User: The target is pyruvate kinase from Clostridium, and the binder is a nanobody.
Target sequence: MRIIIDRFEDDMAICEKEDRSTIEIEKNKIPIGAKEGTILIVHNDKIVIDKKSTDNKKYKIESLLKDLFS
Starting nanobody sequence: QVQLVESGGGLVQAGGSLRLSCAASGSSLRLLGSGWYRQAPGKQRELVATIYSDGEITYADSVKGRFTISRDNAKNTVYLQMNSLKPEDTAVYYCRHAYLDYDTLVSYWGQGTQVTVSS

This is the structural model for those sequences.
Amino acid sequence: MRIIIDRFEDDMAICEKEDRSTIEIEKNKIPIGAKEGTILIVHNDKIVIDKKSTDNKKYKIESLLKDLFS
Amino acid sequence: QVQLVESGGGLVQAGGSLRLSCAASGSSLRLLGSGWYRQAPGKQRELVATIYSDGEITYADSVKGRFTISRDNAKNTVYLQMNSLKPEDTAVYYCRHAYLDYDTLVSYWGQGTQVTVSS
Repeated sequence: MRIIIDRFEDDMAICEKEDRSTIEIEKNKIPIGAKEGTILIVHNDKIVIDKKSTDNKKYKIESLLKDLFS
Repeated sequence: QVQLVESGGGLVQAGGSLRLSCAASGSSLRLLGSGWYRQAPGKQRELVATIYSDGEITYADSVKGRFTISRDNAKNTVYLQMNSLKPEDTAVYYCRHAYLDYDTLVSYWGQGTQVTVSS
């Protein structure tokens, strides 16, 4: 399952699933280095950063905002 | 549809300050990044500042140290604090929000707000 960290509130990471529903995950289960906008893979109680997808999304957003004619 | 409403523009003397706001309405989409842009008469639109959901910020060299971009995610609002304004900062200022709609990036522009800096 792939999710995106929307924000942190208290001891929880508020995440969004692909179907746009919200899931809350305890901060102590969140991989070190994850922050708002980080894409996570959740599998069998393991949570890891999808660094490739996270970096690719960031590159696309940067390219969009630098394109003055879109 | 997302609508962006800019405010805070106006006439100010050189050395003065203005704070622009860009409030978004009509969307539950995740805001991934925002930018402020400006276009002076007879010139091309230029990027002034960006802010991303991960907290990264960039500025054009011409405004570094004078302008500050910030956001309030709870209000879906992005700000541009403009200090030490110069006549060359005179332009129409536009905001832009980038959203993720499933796997597609979409963006929306505001209508623009006039900033005029007199000598």
The structures and effects discussed here are computed by a structural model; they are probable, but nobody has verified them by measurement. In the first round, if we make L105R in CDR3, do we lose affinity?

Advisor: No, affinity is predicted to stay about the same, so the parent sequence, meaning the best design so far, is unchanged. Counting residues sequentially along each chain, the nanobody's L105 packs on the target's K60 and I61. R105 still packs on K60, shifts from I61 to L64, and adds a hydrogen bond to S63. Arginine pays for lost greasy contact with a polar one, and its positive charge next to K60 may limit the benefit.

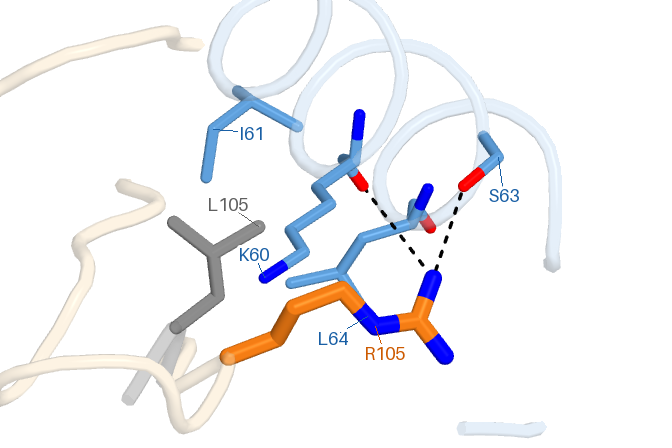
Close-up of L105R with the target's K60, I61, S63 and L64; the old side chain is gray, the new one orange and the target's residues blue. In every panel, a dashed line is a polar contact in that particular model; the text counts only contacts that most of the models share.

User: Does the D54N, E56W, R96T variant, with two mutations in CDR2 and one in CDR3, hold on to the target more tightly?

Advisor: Seemingly not; its grip is predicted to loosen by a large margin, and the parent sequence stays. In the parent sequence, D54 and E56 both form salt bridges with the target's K58, while R96 hydrogen-bonds to the backbone of L64 and D67 and packs on L64 and L65. The model finds no placement it trusts for the variant, so its new contacts can't be read. A likely reason is that N54 and W56 carry no negative charge to offer K58, though the round can't separate this from the loss of R96.

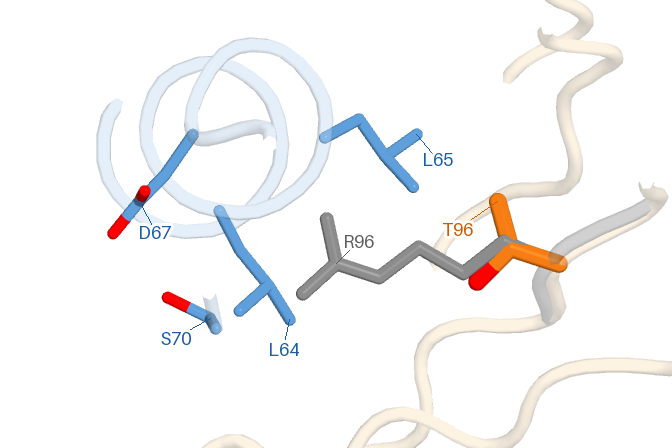
Close-up of R96T, laid onto the earlier design's pose, with the target's L64, L65, D67 and S70.

User: I would be grateful to learn whether the Y52W, E56A, A98L variant is expected to keep, gain or lose binding to the target.

Advisor: It is likely to lose binding, and the predicted loss is large; the parent sequence stays. Y52, in CDR2, packs on the target's K58, I61, E62 and L65. E56 pairs with K58, although it also sits near the like-charged E62. A98, in CDR3, only grazes L64 and L65. No reliable docked arrangement emerges for the variant. Bulkier side chains at 52 and 98 may fit poorly, and A56 can't pair with K58, but no single mutation can be blamed.

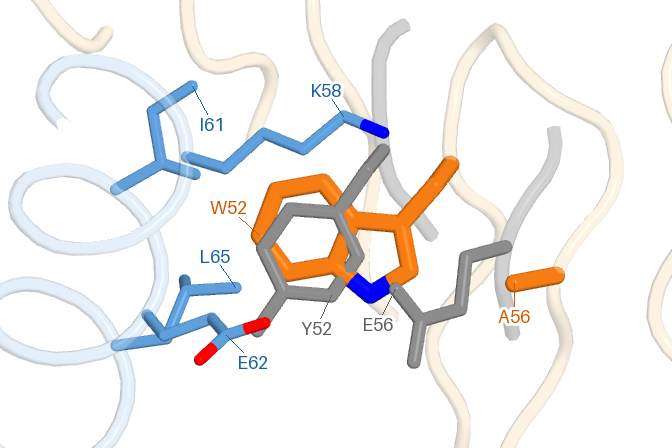
Close-up of Y52W and E56A with the target's K58, I61, E62 and L65.

User: If we make S28Y and Y52N together with L105R, do we lose affinity?

Advisor: Yes, affinity is predicted to fall sharply, and none of the three is carried forward. S28, in CDR1, has only a glancing contact with the target's R20, Y52 covers K58, I61, E62 and L65, and L105 packs on K60 and I61. The model can't place this variant with confidence. Because L105R alone is predicted to be harmless in this same parent sequence, suspicion moves to S28Y, Y52N or the combination. N52 is smaller and lacks tyrosine's aromatic ring, which probably leaves less to cover that patch.

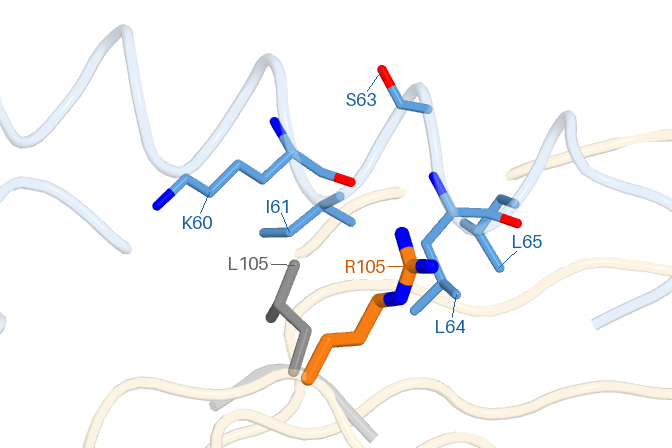
Close-up of L105R, laid onto the earlier design's pose, with the target's K60, I61, S63, L64 and L65.

User: Does the E56D variant hold on to the target more tightly?

Advisor: Seemingly not; its grip is predicted to stay similar, and E56 remains in the parent sequence. D56 keeps both features of E56: the salt bridge with the target's K58 and the awkward closeness to the negative E62. Elsewhere, the nanobody's T50 begins to pack on L65. The simplest reading is that the negative charge matters here more than the length of the side chain that carries it.

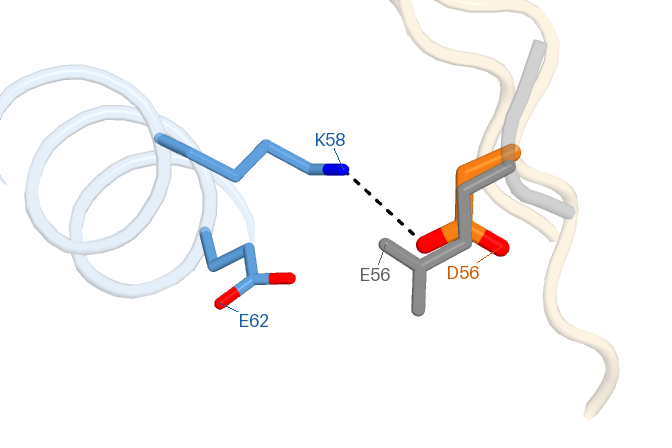
Close-up of E56D with the target's K58 and E62.

User: I would be grateful to learn whether the L29R, R30H, Y102E variant, with two mutations in CDR1 and one in CDR3, is expected to keep, gain or lose binding to the target.

Advisor: It is likely to gain binding, by a plain predicted margin, so R29, H30 and E102 all enter the parent sequence. L29 merely brushes the target's R20, whereas R29 packs on E16 and R20. R30 had salt bridges with D6 and E16; H30 gives those up but packs on I4 and D6, hydrogen-bonds to D6, and bonds to E16 through its own backbone. Y102 packed on R20, and E102 has no lasting contact. R29's positive charge probably suits E16, even with R20 close by, but the round doesn't show which mutation helps.

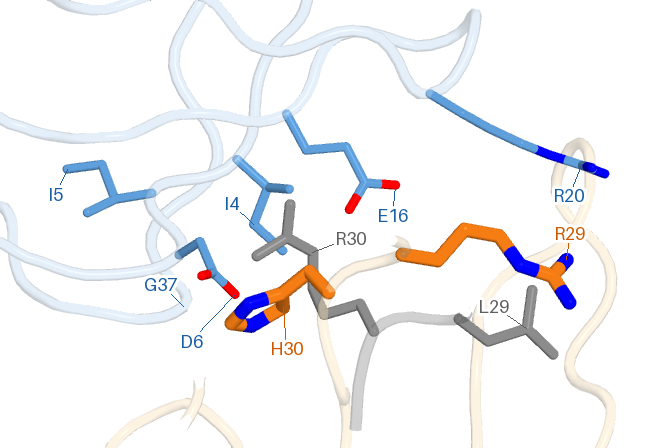
Close-up of R30H and L29R with the target's I4, I5, D6, E16, R20 and G37.

User: If we make D101L in CDR3, do we lose affinity?

Advisor: Yes, affinity is predicted to fall, plainly though not drastically, so D101 stays. D101 forms a salt bridge with the target's R20, and L101 only skims that residue. Leucine has no charge to answer R20's, which probably explains the loss. Since this mutation is made alone, the effect belongs to position 101.

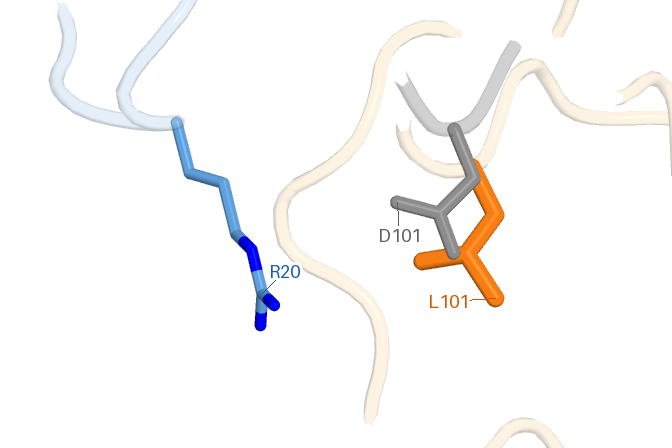
Close-up of D101L with the target's R20.

User: Does the R29A, Y52W, D101G variant hold on to the target more tightly?

Advisor: Seemingly not; its grip is predicted to loosen greatly, and the parent sequence stands. R29 packs on the target's E16 and R20, Y52 covers K58, I61, E62 and L65, and D101 pairs with R20. The model offers no dependable pose to show what replaces them. G101 has no side chain to pair with R20, and D101L has already suggested that this pairing matters. That probably contributes, but the shares of R29A and Y52W remain unknown.

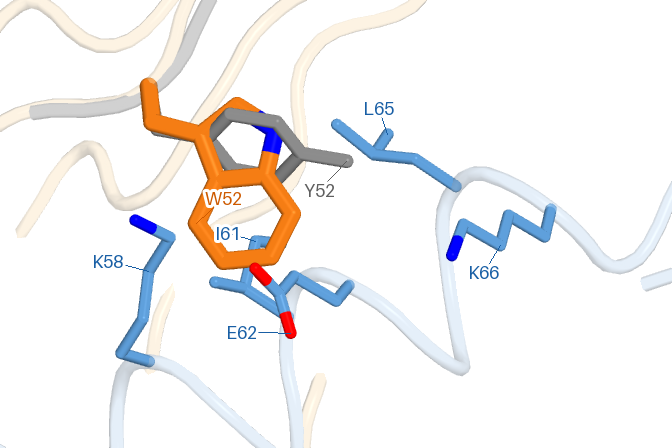
Close-up of Y52W, laid onto the earlier design's pose, with the target's K58, I61, E62, L65 and K66.

User: I would be grateful to learn whether the L32Q, G33L, S53T variant is expected to keep, gain or lose binding to the target.

Advisor: It is likely to lose binding, with a large predicted drop, so the parent sequence is kept. L32, in CDR1, packs on the target's K57 and I61; its neighbor G33 lightly touches I61 and L65; and S53, in CDR2, hydrogen-bonds to K57. The variant's position on the target is too uncertain to interpret. One plausible problem is L33, which puts a bulky side chain where glycine has none, but the three mutations can't be told apart.

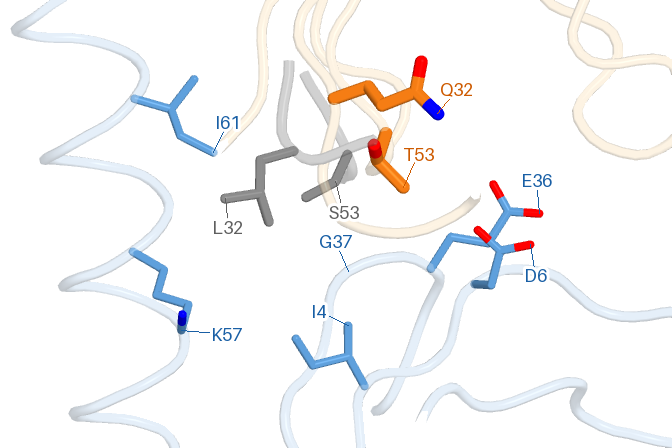
Close-up of L32Q and S53T with the target's I4, D6, E36, G37, K57 and I61.

User: If we make H30D, A98V and S107A, do we lose affinity?

Advisor: Yes, a large fall in affinity is predicted, and nothing is carried forward. H30 packs on the target's I4 and D6 and hydrogen-bonds to D6, with a backbone hydrogen bond to E16. A98 packs on I61, and S107, also in CDR3, touches L64 only lightly. Again the model commits to no pose. D30 would set a negative charge beside the negative D6 and E16, a likely source of repulsion, though the other two mutations may also matter.

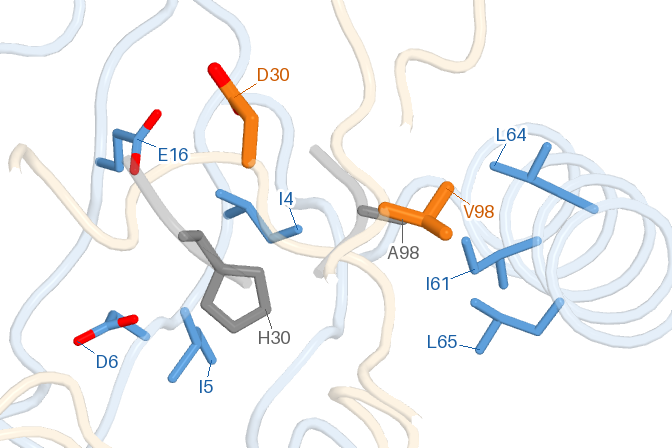
Close-up of H30D and A98V, laid onto the earlier design's pose, with the target's I4, I5, D6, E16, I61, L64 and L65.

User: Does the T104E variant, changed in CDR3, hold on to the target more tightly?

Advisor: Seemingly not; its grip is predicted to stay similar, and T104 remains. Neither T104 nor E104 makes a lasting contact with the target. With nothing nearby to attract or repel it, the added negative charge probably has little to act on.

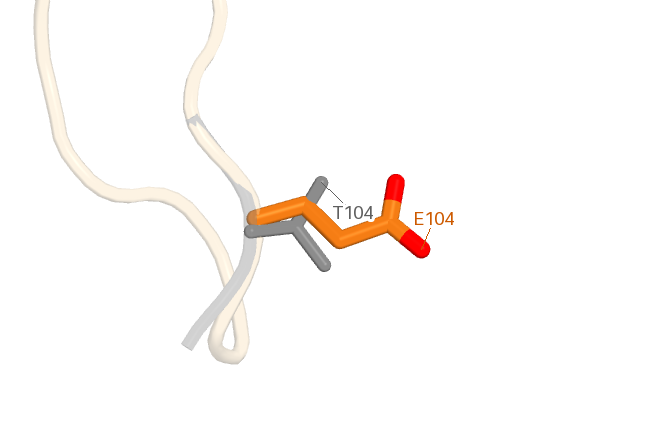
Close-up of T104E, with no target residue close enough to be drawn.

User: I would be grateful to learn whether the S34D, D101E, S107Y variant is expected to keep, gain or lose binding to the target.

Advisor: It is likely to lose binding, and heavily, according to the prediction; the parent sequence stays. S34, in CDR1, lightly touches the target's L65, D101 holds its salt bridge with R20, and S107 grazes L64. The variant has no trustworthy pose. E101 keeps the negative charge, so charge loss at 101 can't be the explanation. D34 near the greasy L65 and the much larger Y107 are both plausible culprits, but neither is tested alone.

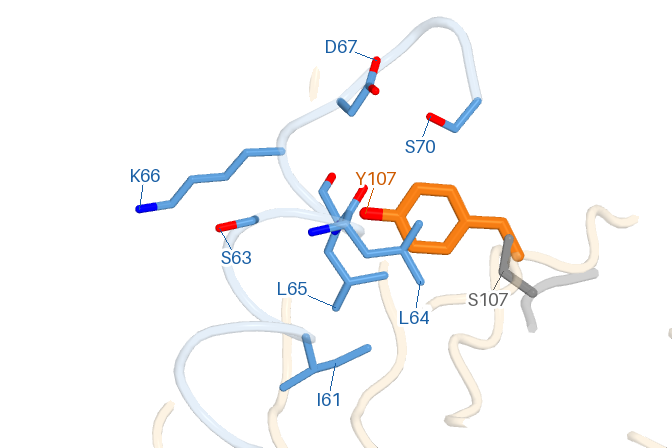
Close-up of S107Y, laid onto the earlier design's pose, with the target's I61, S63, L64, L65, K66, D67 and S70.

User: If we make L31M, S34E and R96P, do we lose affinity?

Advisor: Yes, affinity is predicted to drop a long way, and the parent sequence is unchanged. L31 and S34, both in CDR1, have slight contacts with the target's D6 and L65 respectively. R96 does more, hydrogen-bonding to the backbone of L64 and D67 and packing on L64 and L65. No firm pose is available for the variant. P96 has no side-chain group able to make R96's hydrogen bonds, a probable part of the loss, although S34E could contribute too.

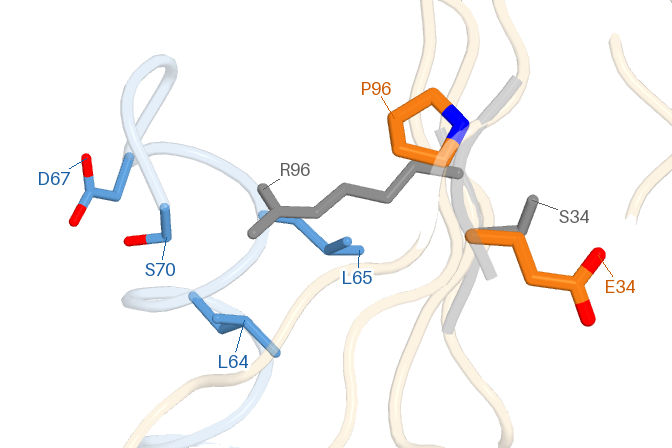
Close-up of R96P and S34E, laid onto the earlier design's pose, with the target's L64, L65, D67 and S70.

User: Does the S28G, R29I, L32D variant, with all three mutations in CDR1, hold on to the target more tightly?

Advisor: Seemingly yes, by a plain predicted margin, so G28, I29 and D32 join the parent sequence. D32 still packs on the target's K57 and I61, as L32 did, and adds a salt bridge with K57. I29 only brushes E16 and R20, where R29 packed on both, and G28 touches E16 as lightly as S28 did. Elsewhere, N73 gains a hydrogen bond to E36, while R96 loses its bond to the D67 backbone. The opposite charges of D32 and K57 offer a likely reason, but the mutations aren't separated.

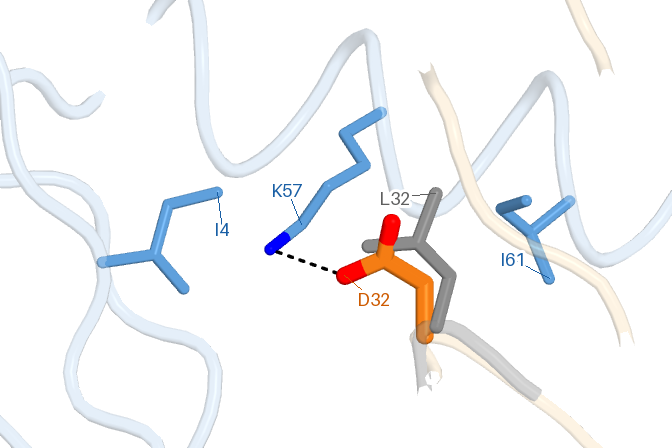
Close-up of L32D with the target's I4, K57 and I61.

User: I would be grateful to learn whether the I29R variant, which restores arginine at that position, is expected to keep, gain or lose binding to the target.

Advisor: It is likely to gain binding, again by a plain predicted margin, and R29 returns to the parent sequence beside G28 and D32. I29 has only light contact with the target's E16 and R20; R29 packs on R20 despite their like charges. T50 also packs on L65 again, S53 hydrogen-bonds to K57, and R96 recovers its bond to the D67 backbone. Arginine's longer side chain probably gives more contact than isoleucine, enough to outweigh some repulsion. Here the mutation is isolated, so arginine is favored over isoleucine at 29.

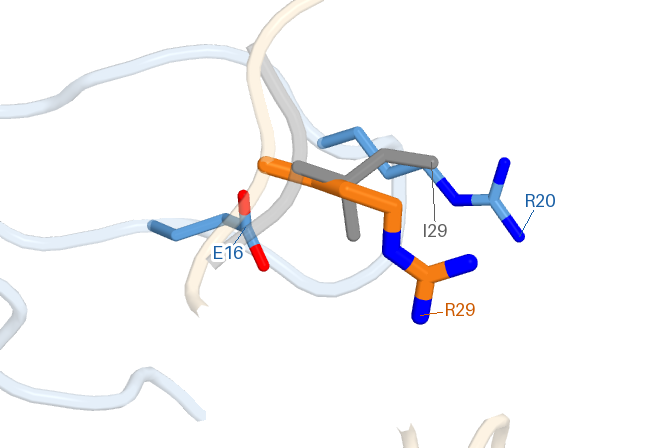
Close-up of I29R with the target's E16 and R20.

User: If we make G35P, T50K and Y99W, do we lose affinity?

Advisor: Yes, affinity is predicted to fall steeply, and the parent sequence stays. This time the contacts can be compared. P35, in CDR1, packs on the target's L65, which G35 barely reached, but K50, in CDR2, has only slight contact with L65, where T50 packed. W99, in CDR3, makes light contact with R20 and I61. Y37 loses both its hydrogen bond to the L65 backbone and its packing on L68, and S53 loses its bond to K57. A charged lysine probably suits greasy L65 poorly, but the mutations can't be ranked.

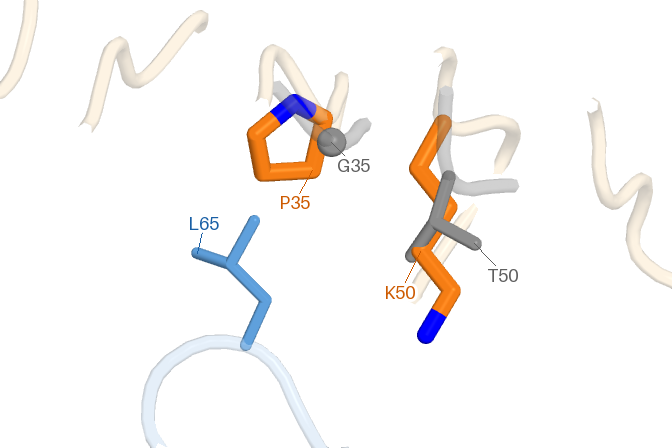
Close-up of T50K and G35P with the target's L65.

User: Does the T50I, Y52K, L105F variant hold on to the target more tightly?

Advisor: Seemingly not; its grip is predicted to loosen greatly, and none of the three is kept. I50 packs on the target's L65 and K66. K52 forms a salt bridge with E62 but no longer packs on L65, and F105 gives up K60 while packing on I61, L64 and S70. S53 loses its bond to K57, and R96 its contacts with L64. K52's positive charge close to K58 may hurt, but these contacts don't fully explain so large a loss.

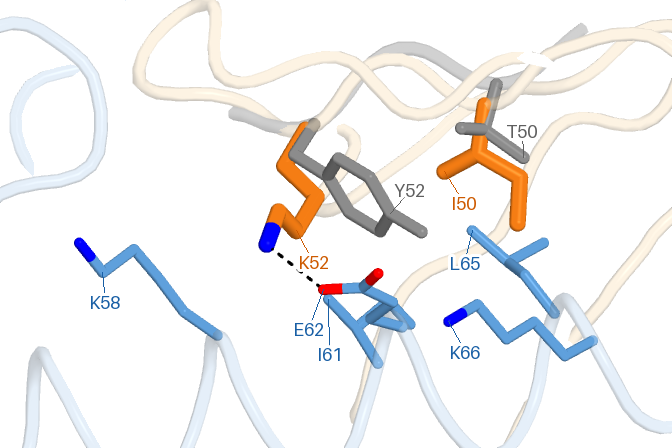
Close-up of Y52K and T50I with the target's K58, I61, E62, L65 and K66.

User: Which sequence is the best overall, and how does it differ from the start?

Advisor: It is the parent sequence set by I29R, predicted to bind far better than the start. It carries S28G, L29R, R30H, L32D and Y102E.
Best design: QVQLVESGGGLVQAGGSLRLSCAASGSGRHLDGSGWYRQAPGKQRELVATIYSDGEITYADSVKGRFTISRDNAKNTVYLQMNSLKPEDTAVYYCRHAYLDEDTLVSYWGQGTQVTVSS

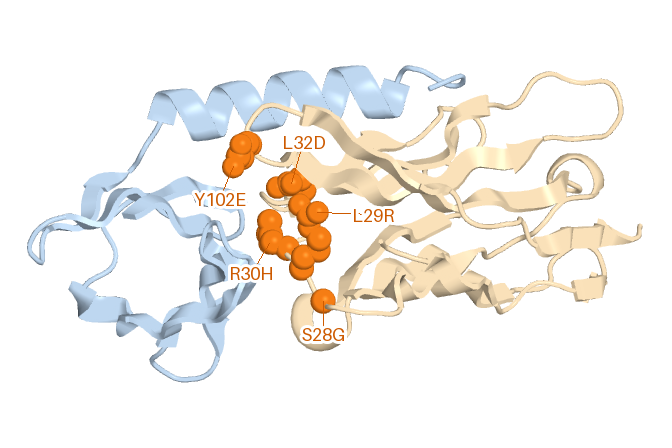
The whole final complex, with the target pale blue, the binder pale orange and the side chains that differ from the start shown as orange spheres.

User: What does this target want from a binder?

Advisor: The predictions favor matching its charges while covering its greasy helix surface. The clearest lessons come from single mutations. Position 101 wants a negative side chain for the target's R20, since leucine weakens predicted binding. Position 56 accepts either acid facing K58, and position 29 prefers arginine to isoleucine.

Other lessons are less certain because mutations came together. An acid at 32 appears to suit K57, and histidine at 30 appears to suit D6 and E16, where an acid looks risky. Y52 is best kept over K58, I61, E62 and L65: every replacement tried sits in a failing group. R96 likewise deserves protection for its bonds to the L64 and D67 backbone, as does D54 for its pairing with K58. T50 seems to belong against L65, with lysine and isoleucine both appearing in failed groups.

Position 105 tolerates leucine or, in the starting design, arginine, while 104 has room for change because it touches nothing. What the predictions advise against is removing charges that pair with K58 or R20, placing acids beside D6 and E16, and crowding the small residues at 33, 34, 35, 98 and 107, though that last caution rests only on grouped mutations.